# A minibinder against an Hcp1 family protein

The starting design was a helical minibinder of 74 residues that sat with its second and third helices against the strands and loops of a bacterial Hcp1 family type VI secretion system effector.

Target sequence: MAVNAFLTFFDKADGESIQKGKEKWIEIQGWDWEVEAETSWTKGGGASVGKPNPGKMNWEHYFDTSSTVILGYICTGKAFPKVELQMMKTTGSATPETYFTMTMEGCFITKVNQSGTEEGNVTQKVEMVFKTVKIEYKPQDNKTGKLGAPKTYNWDIPAGTASPSA

Starting design: SERLREIVAAMREEAERYARRNGDEDDREIAESFRTYAELFEASPEAYRDIVRLFLRSTGGHPNLEPAREFLAQ

This is the structural model for those sequences.
């Protein structure tokens, strides 16, 4: 069964993927990230929208060769310089293509959970914060199945700056 | 607030302490990490609340850690 989500620490914590173009990436089972606009009430019952509040990046993967390195980083508190998630999809070509990319810089592992299951698997769940994020999305053409030009978003969270997509 | 400023100061002081050790690559990386902790926490204390937990776990024993502990207890 093909894996559709891959994560890399750019050689700092190698996984076990053997998929062409994703060798040594981490195969991930799921991930999420959210941004929330803060809302506060003021005297007189009005509400105001505050600055955006980034959530943590979360993912789950089977325990692999990256797992012990990730434990080392949370224990020492060191940053990973760069972490990237890629989502793949079928485009009608012989191999899946990347349609969604999330690139994060200045990343700190804030929580690691490991679980064993009756099926004999060991899974790891990771929470991570980061300084900057870039998102690239390639829409798929409904008629041809081909991926179009990327749409992008950038956010430098402590600087409070975001760039529109191209 | 005074608590938040004390936490940021502790992070920056730890960064300085590691930067001044014999200068090996690990010390420089740790120093840079503490500088980034301070930058993130100062800019958005609630979004980076868990940076304080990471700081308390990673520090080698800064003399003023009570503000960080109090922040996490609330």
């Amino acid at each position: 069964m093909a894996v559709n989500a891959f994560l890399t620490f750019f050689d700092k914590a190698d996984g076990e993927s053997i998929q062409k173009g994703k060798e040594k990436w981490i195969e991930i089972q799921g991930w999420d990230w959210e941004v929330e606009a803060e809302t506060s009430w003021t005297k007189g019952g009005g509400a105001s929208v505050g600055k955006p509040n980034p959530g943590k990046m979360n993912w789950e993967h089977y325990f692999d060769t990256s797992s012990t390195v990730i434990l080392g980083y949370i224990c020492t508190g060191k940053a990973f310089p760069k972490v990237e998630l890629q989502m793949m999809k079928t485009t009608g070509s012989a191999t899946p293509e990347t349609y969604f990319t999330m690139t994060m810089e200045g990343c700190f592992i804030t929580k690691v959970n490991q679980s064993g299951t009756e099926e004999g698997n060991v899974t790891q769940k990771v929470e991570m914060v980061f300084k900057t994020v870039k998102i690239e999305y390639k829409p798929q053409d409904n008629k041809t199945g081909k991926l179009g030009a990327p749409k992008t978003y950038n956010w430098d969270i402590p600087a409070g700056t975001a760039s529109p997509s191209a | 607030s005074e608590r938040l400023r004390e936490i940021v100061a502790a992070m920056r002081e730890e960064a300085e302490r590691y930067a001044r050790r014999n200068g090996d690559e690990d010390d420089r990386e740790i120093a840079e990490s503490f500088r980034t902790y301070a930058e993130l926490f100062e800019a958005s204390p609630e979004a980076y609340r868990d940076i304080v937990r990471l700081f308390l776990r990673s520090t080698g024993g800064h003399p003023n850690l009570e503000p960080a502990r109090e922040f996490l207890a609330q």

At the centre of the interface, the binder's Ser33, Thr36, Tyr37, Leu40, Ile51 and Leu54 surrounded target Phe108. Around this patch, acidic binder residues paired with lysines: Asp26 and Glu29 with target Lys78, Glu39 with target Lys131, and Asp50 with target Lys56. All structures were generated by a model, and effects on binding were predicted from them rather than measured.

Every mutation was made in the binder, and each mutant was compared with the working design, meaning the best up to that point.

1. The first mutant had arginine in place of Glu29, glutamate in place of Ser33, histidine in place of Glu39 and aspartate in place of Ser44. The original glutamates had paired with target Lys78 and Lys131, Ser33 had hydrogen-bonded to the backbone of target Ala79, and loop residue Ser44 had only grazed the surface. The modelled interaction got far weaker, and the binder could not be placed reliably. Losing acidic partners for the lysines may have contributed.

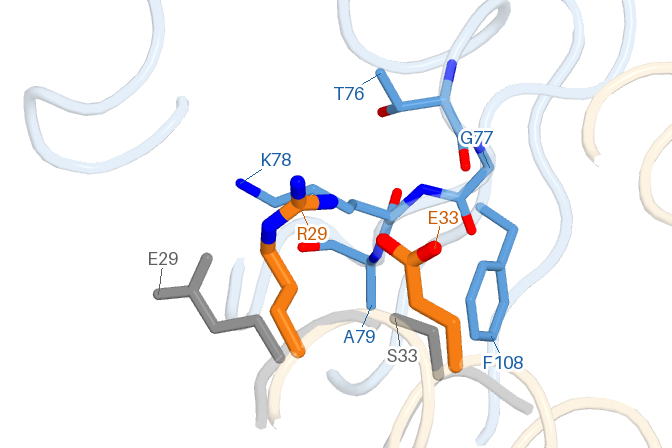
Glutamate in place of Ser33 and arginine in place of Glu29, overlaid on the earlier pose near target Lys78, Ala79 and Phe108, with old side chains gray, new ones orange and target residues blue. In every panel, a dashed line is a polar contact in that particular model; a bond that most other predictions lack is treated as absent in the text.

2. Leucine went in place of Tyr48, a third-helix residue that had rested against target Val129 and Ile157 and hydrogen-bonded to the backbone of target Phe130. This was expected to hurt badly. Leu48 made no lasting contact, and the binder's Ala47 came away from target Pro54. The site probably needed tyrosine's reach, its hydroxyl group or both.

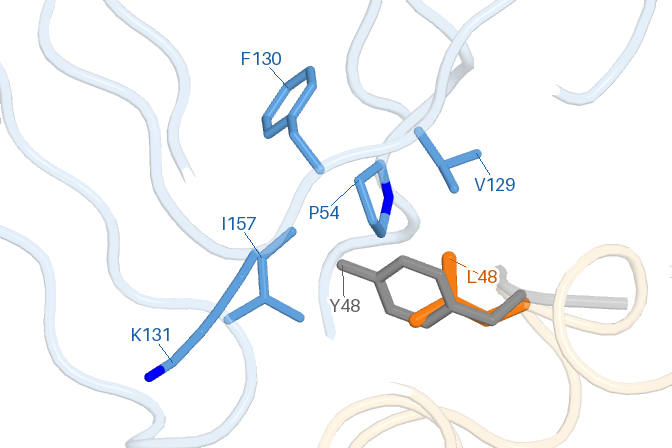
Leucine in place of Tyr48, near target Val129, Phe130 and Ile157.

3. Threonine was tried in place of Ser58, which had hydrogen-bonded from the third helix to the backbone of target Thr76. Predicted binding was essentially unchanged, and serine stayed. Thr58 leaned against the same residue without the hydrogen bond, perhaps an even exchange.

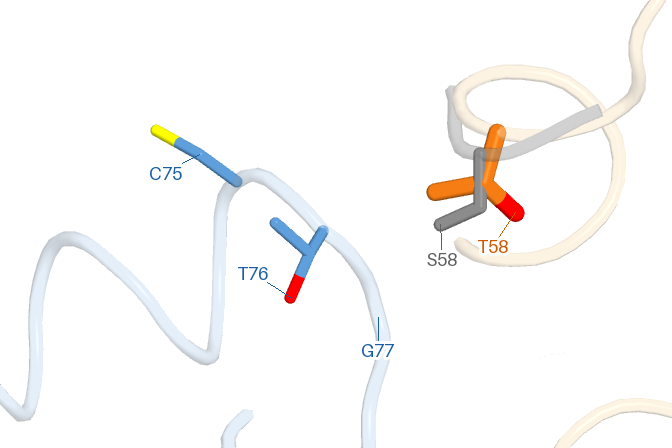
Threonine in place of Ser58, near target Cys75, Thr76 and Gly77.

4. This mutant carried glutamate in place of Arg21, methionine in place of Tyr37, arginine in place of Ala47 and glutamate in place of Asp50. Arg21 had no regular partner, Tyr37 had hydrogen-bonded to the backbone of target Gly77, Ala47 had touched target Pro54, and Asp50 had met target Lys56 and Thr110. Together the mutations weakened the modelled interaction. Met37 lacked the hydrogen bond, Arg47 brought positive charge near target Lys51, and Glu50 kept only the salt bridge. Any of these could have been costly.

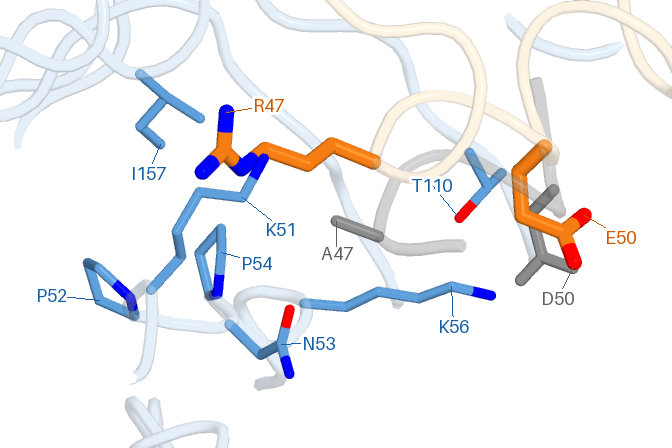
Arginine in place of Ala47 and glutamate in place of Asp50, near target Lys51, Pro54, Lys56 and Thr110.

5. Glutamine went in place of Asp50, which had paired with target Lys56 and touched target Thr110 while lying near the like-charged target Glu127. The mutation was expected to hurt. Gln50 touched only the threonine, suggesting that the salt bridge was worth more than any relief from repulsion.

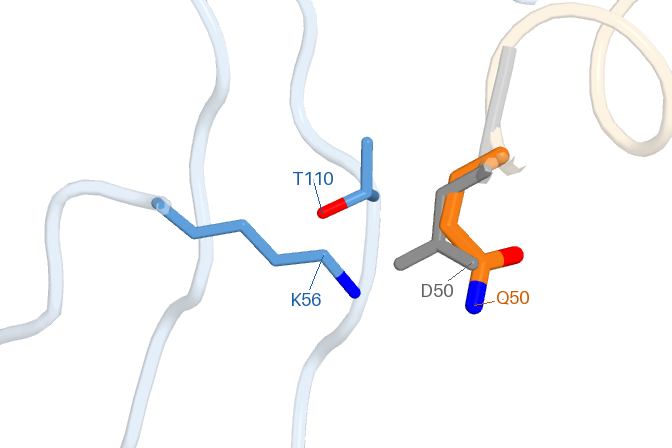
Glutamine in place of Asp50, near target Lys56 and Thr110.

6. Lysine went in place of Tyr37, which had reached from the second helix to target Phe108 and the backbone of target Gly77. The modelled interaction got stronger, and this mutant became the working design. Lys37 kept both contacts, as a long hydrocarbon chain ending in a hydrogen-bond donor can. Elsewhere, the binder's Arg57 settled against target Cys75, Asp50 was no longer close to target Glu127, and Ser58 lost its hydrogen bond. These shifts may have mattered, since the contacts at position 37 did not explain the gain.

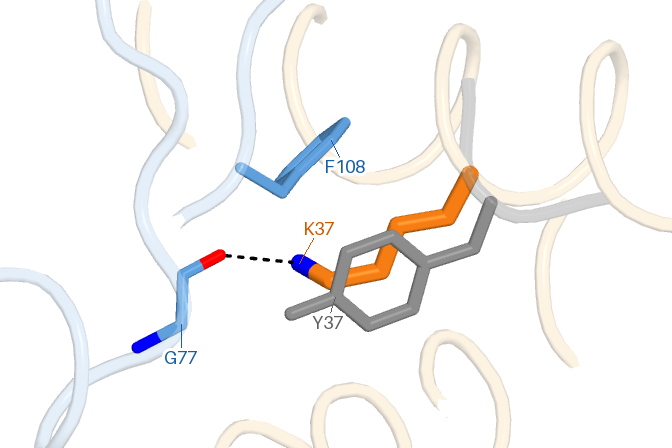
Lysine in place of Tyr37, near target Gly77 and Phe108.

7. The next mutant combined phenylalanine in place of Ala10, arginine in place of Ala47, glutamate in place of Asp50 and glycine in place of Ser58. Ala10 had lain outside the interface and Ser58 at its margin, while Ala47 had touched target Pro54 and Asp50 had paired with target Lys56. A much weaker interaction was predicted. The binder shifted, Arg47 hydrogen-bonded to target Asn53, Glu50 formed no salt bridge, and Tyr48 lost its bond to the target backbone. The longer side chains may have displaced the third helix, or glycine may have loosened it.

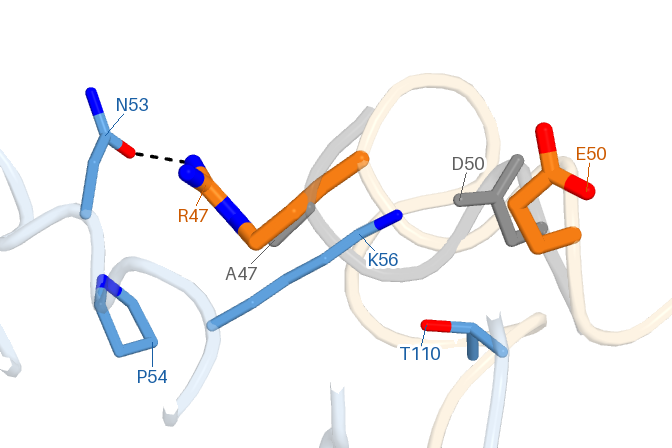
Glutamate in place of Asp50 and arginine in place of Ala47, near target Asn53, Pro54, Lys56 and Thr110.

8. The second helix received aspartate in place of Lys37, arginine in place of Glu39, asparagine in place of Leu40 and valine in place of Ala43. Between them, the old residues had covered target Gly77, Phe108, Lys131 and Pro158. The set was expected to hurt severely, and no dependable binding arrangement emerged. Plausible causes included a polar group in the hydrophobic centre and a positive charge facing target Lys131.

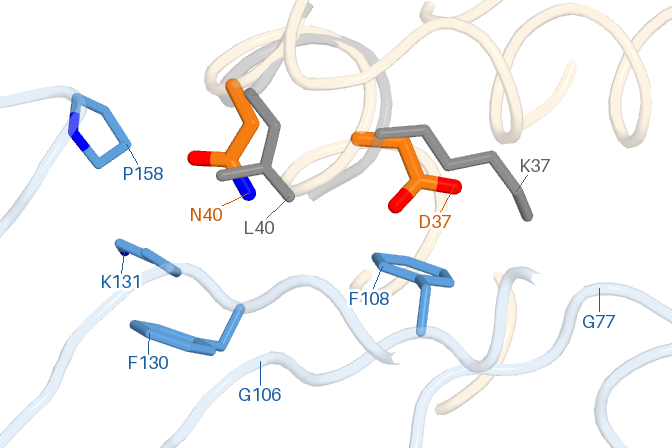
Asparagine in place of Leu40 and aspartate in place of Lys37, overlaid on the earlier pose near target Gly77, Phe108 and Lys131.

9. Alanine went in place of Lys37, methionine in place of Leu40, leucine in place of Ile51 and proline in place of His62. The first three had bordered target Phe108, while His62 lay in a loop off the interface. The modelled interaction held about level, so the working design stood. All three replacements still met the ring, Met40 added target Phe130, and Asp26 paired with target Lys78. Such gains perhaps offset the hydrogen bonds to the target backbone lost at binder positions 37 and 57.

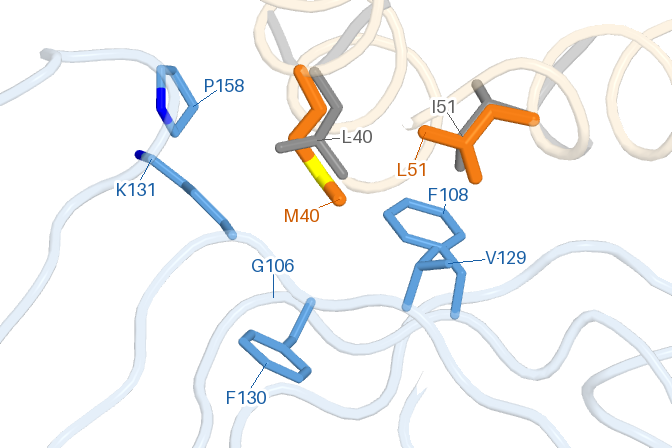
Methionine in place of Leu40 and leucine in place of Ile51, near target Phe108, Val129 and Phe130.

10. This mutant had glutamine in place of Glu29, asparagine in place of Ser33, alanine in place of Leu40 and tyrosine in place of Ser44. Glu29 and Ser33 had held target Lys78 and Ala79, Leu40 had lain among target Phe108, Lys131 and Pro158, and Ser44 had brushed target Asn53. Predicted binding fell steeply, leaving the binder's position uncertain. Removing a charge while hollowing out the central packing was a likely cause.

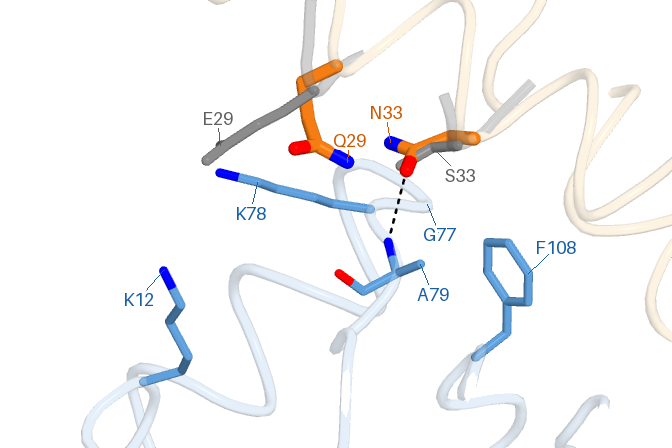
Asparagine in place of Ser33 and glutamine in place of Glu29, near target Lys78, Ala79 and Phe108.

11. Phenylalanine went in place of Lys37, alanine in place of both Glu39 and Leu40, and valine in place of Tyr48. The old residues had supplied central packing, a salt bridge to target Lys131 and hydrogen bonds to target Gly77 and Phe130. The modelled interaction became much weaker, with no convincing fit to the target. None of the replacements could make those polar contacts through its side chain, and shortening Tyr48 had already been costly in mutant 2.

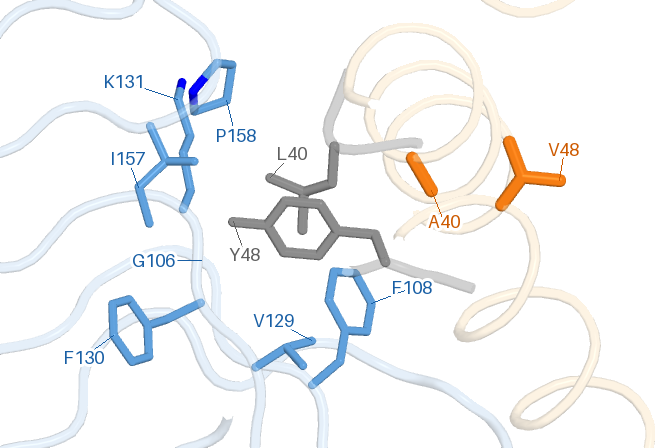
Alanine in place of Leu40 and valine in place of Tyr48, overlaid on the earlier pose near target Phe108, Val129, Phe130 and Pro158.

12. Methionine was tried in place of Arg57, which had touched target Cys75 and hydrogen-bonded to the backbone of target Ile74. It was expected neither to help nor to hurt appreciably, and was not kept. Met57 retained just the cysteine contact, so this peripheral hydrogen bond seemed dispensable.

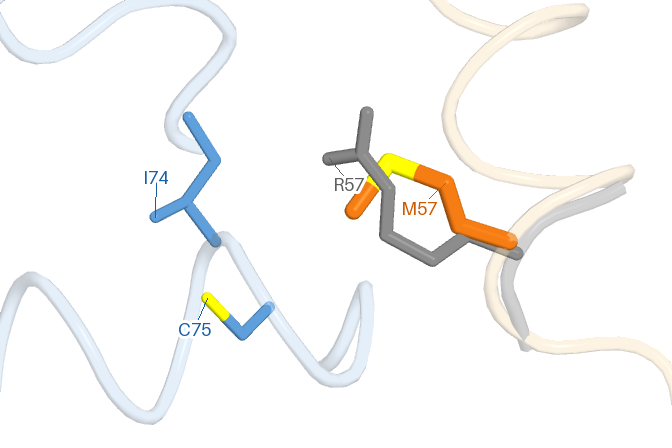
Methionine in place of Arg57, near target Ile74 and Cys75.

13. Phenylalanine went in place of Leu40, which had nestled among target Phe108, Lys131 and Pro158. The modelled interaction weakened sharply. Phe40 kept those neighbours and added target Gly106 and Phe130, but Glu39 left target Pro158 and Asp50 again approached target Glu127. The rigid ring was probably too bulky to fit without disturbing its surroundings.

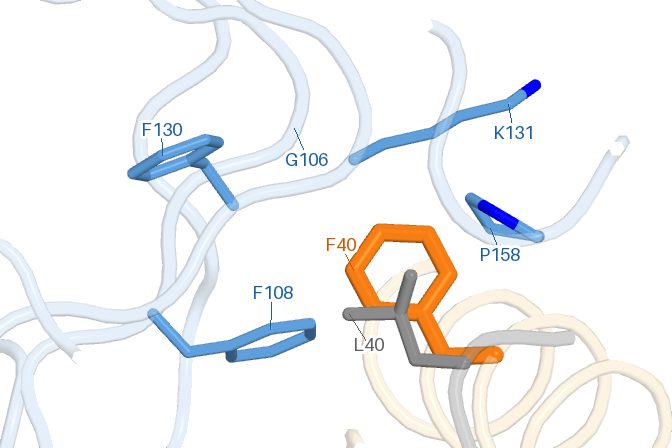
Phenylalanine in place of Leu40, near target Gly106, Phe108, Phe130, Lys131 and Pro158.

14. This mutant carried tyrosine in place of both Thr36 and Glu39, and valine in place of both Leu40 and Leu54. Glu39 had paired with target Lys131, and the others had touched target Phe108. The combination was expected to hurt. Both tyrosines lay against the lysine, but the salt bridge was gone and neither valine reached the phenylalanine. Valine's short, branched side chain may have covered the centre poorly.

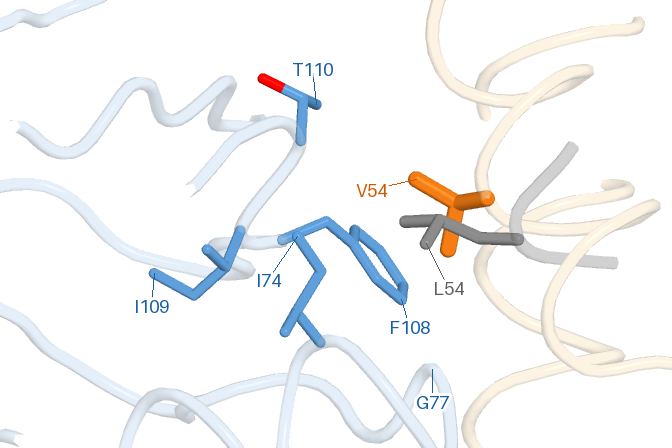
Valine in place of Leu54, near target Gly77, Phe108 and Thr110.

15. Methionine alone went in place of Leu40, the neighbour of target Phe108, Lys131 and Pro158. Predicted binding stayed about the same, and leucine remained. Met40 exchanged target Pro158 for target Phe130, its flexible chain apparently fitting where the ring in mutant 13 had not.

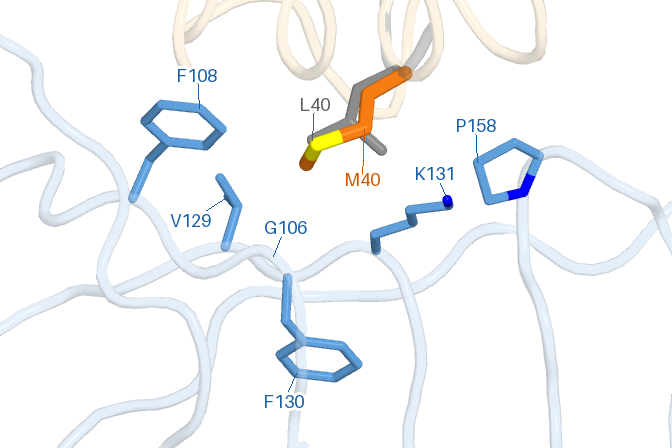
Methionine in place of Leu40, near target Phe108, Phe130, Lys131 and Pro158.

16. Tryptophan went in place of Ala47, whose methyl group had touched target Pro54. The result was a weaker modelled interaction. Trp47 spread across target Lys51 through Pro54, reached target Ile157 and hydrogen-bonded to target Asn53. These added contacts did not explain the loss, though crowding was possible.

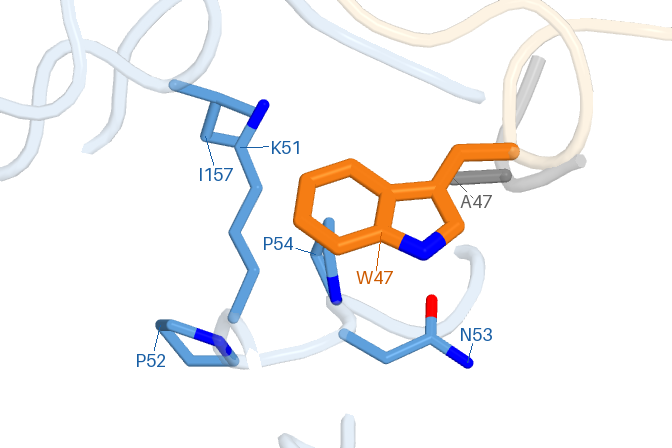
Tryptophan in place of Ala47, near target Lys51, Asn53, Pro54 and Ile157.

17. Leucine went in place of Thr36, methionine in place of Leu40, leucine in place of Ile51 and threonine in place of Ser58. The first three had flanked target Phe108, and Ser58 had skimmed target Thr76 and Gly77. The set was expected to help, and it was kept. Leu36 added target Gly106, Met40 reached both target Phe130 and Pro158, Leu51 preserved the old contacts, and Thr58 settled against the residues serine had skimmed. The binder's Asp26, Ile30 and Ser33 also engaged target Lys78. Fuller hydrophobic packing was a plausible reason. Only Leu36 had not appeared before, but its effect was never isolated.

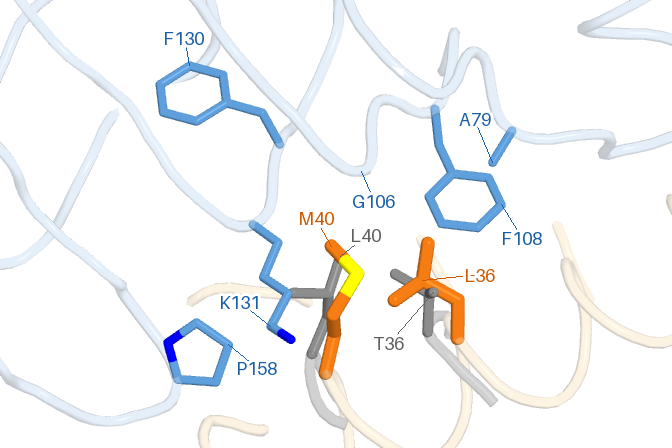
Methionine in place of Leu40 and leucine in place of Thr36, near target Gly106, Phe108, Phe130 and Pro158.

Mutant 17 was the best design overall, carrying Lys37 from mutant 6 along with Leu36, Met40, Leu51 and Thr58. Its interface was modelled with confidence, and its predicted interaction was far stronger than that of the starting design.

Final design: SERLREIVAAMREEAERYARRNGDEDDREIAESFRLKAEMFEASPEAYRDLVRLFLRTTGGHPNLEPAREFLAQ

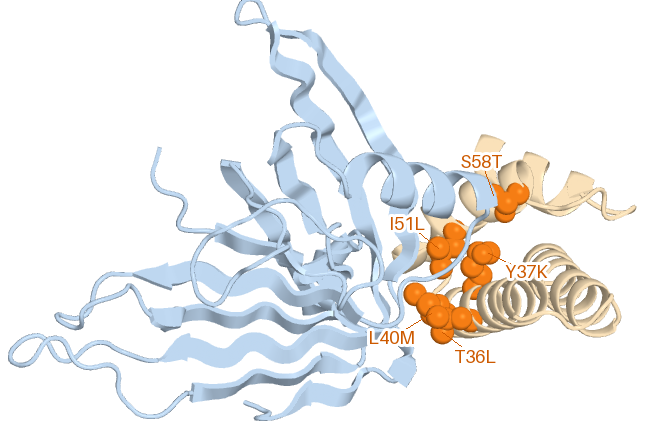
The final complex, with the target pale blue, the binder pale orange and the side chains that differ from the start as orange spheres.

Against this target, the predictions favored a binder that enclosed target Phe108 in medium-sized aliphatic side chains, with leucine at binder positions 36, 51 and 54 and methionine or leucine at 40. They also favored hydrogen bonds to the target backbone from Ser33, Lys37 and Tyr48, with single mutations supporting lysine over tyrosine at 37 and tyrosine over leucine at 48. At the rim they favored acids facing the target's lysines, most clearly Asp50. The evidence for Glu29 and Glu39 came only from combined mutations, while binder positions 57 and 58 tolerated some change.

The predictions argued against phenylalanine at binder position 40 and tryptophan at 47, even though both touched more of the target. Small or polar residues at 40 and arginine at 47 appeared only in combinations predicted to bind more weakly, which gave a more tentative reason to avoid them.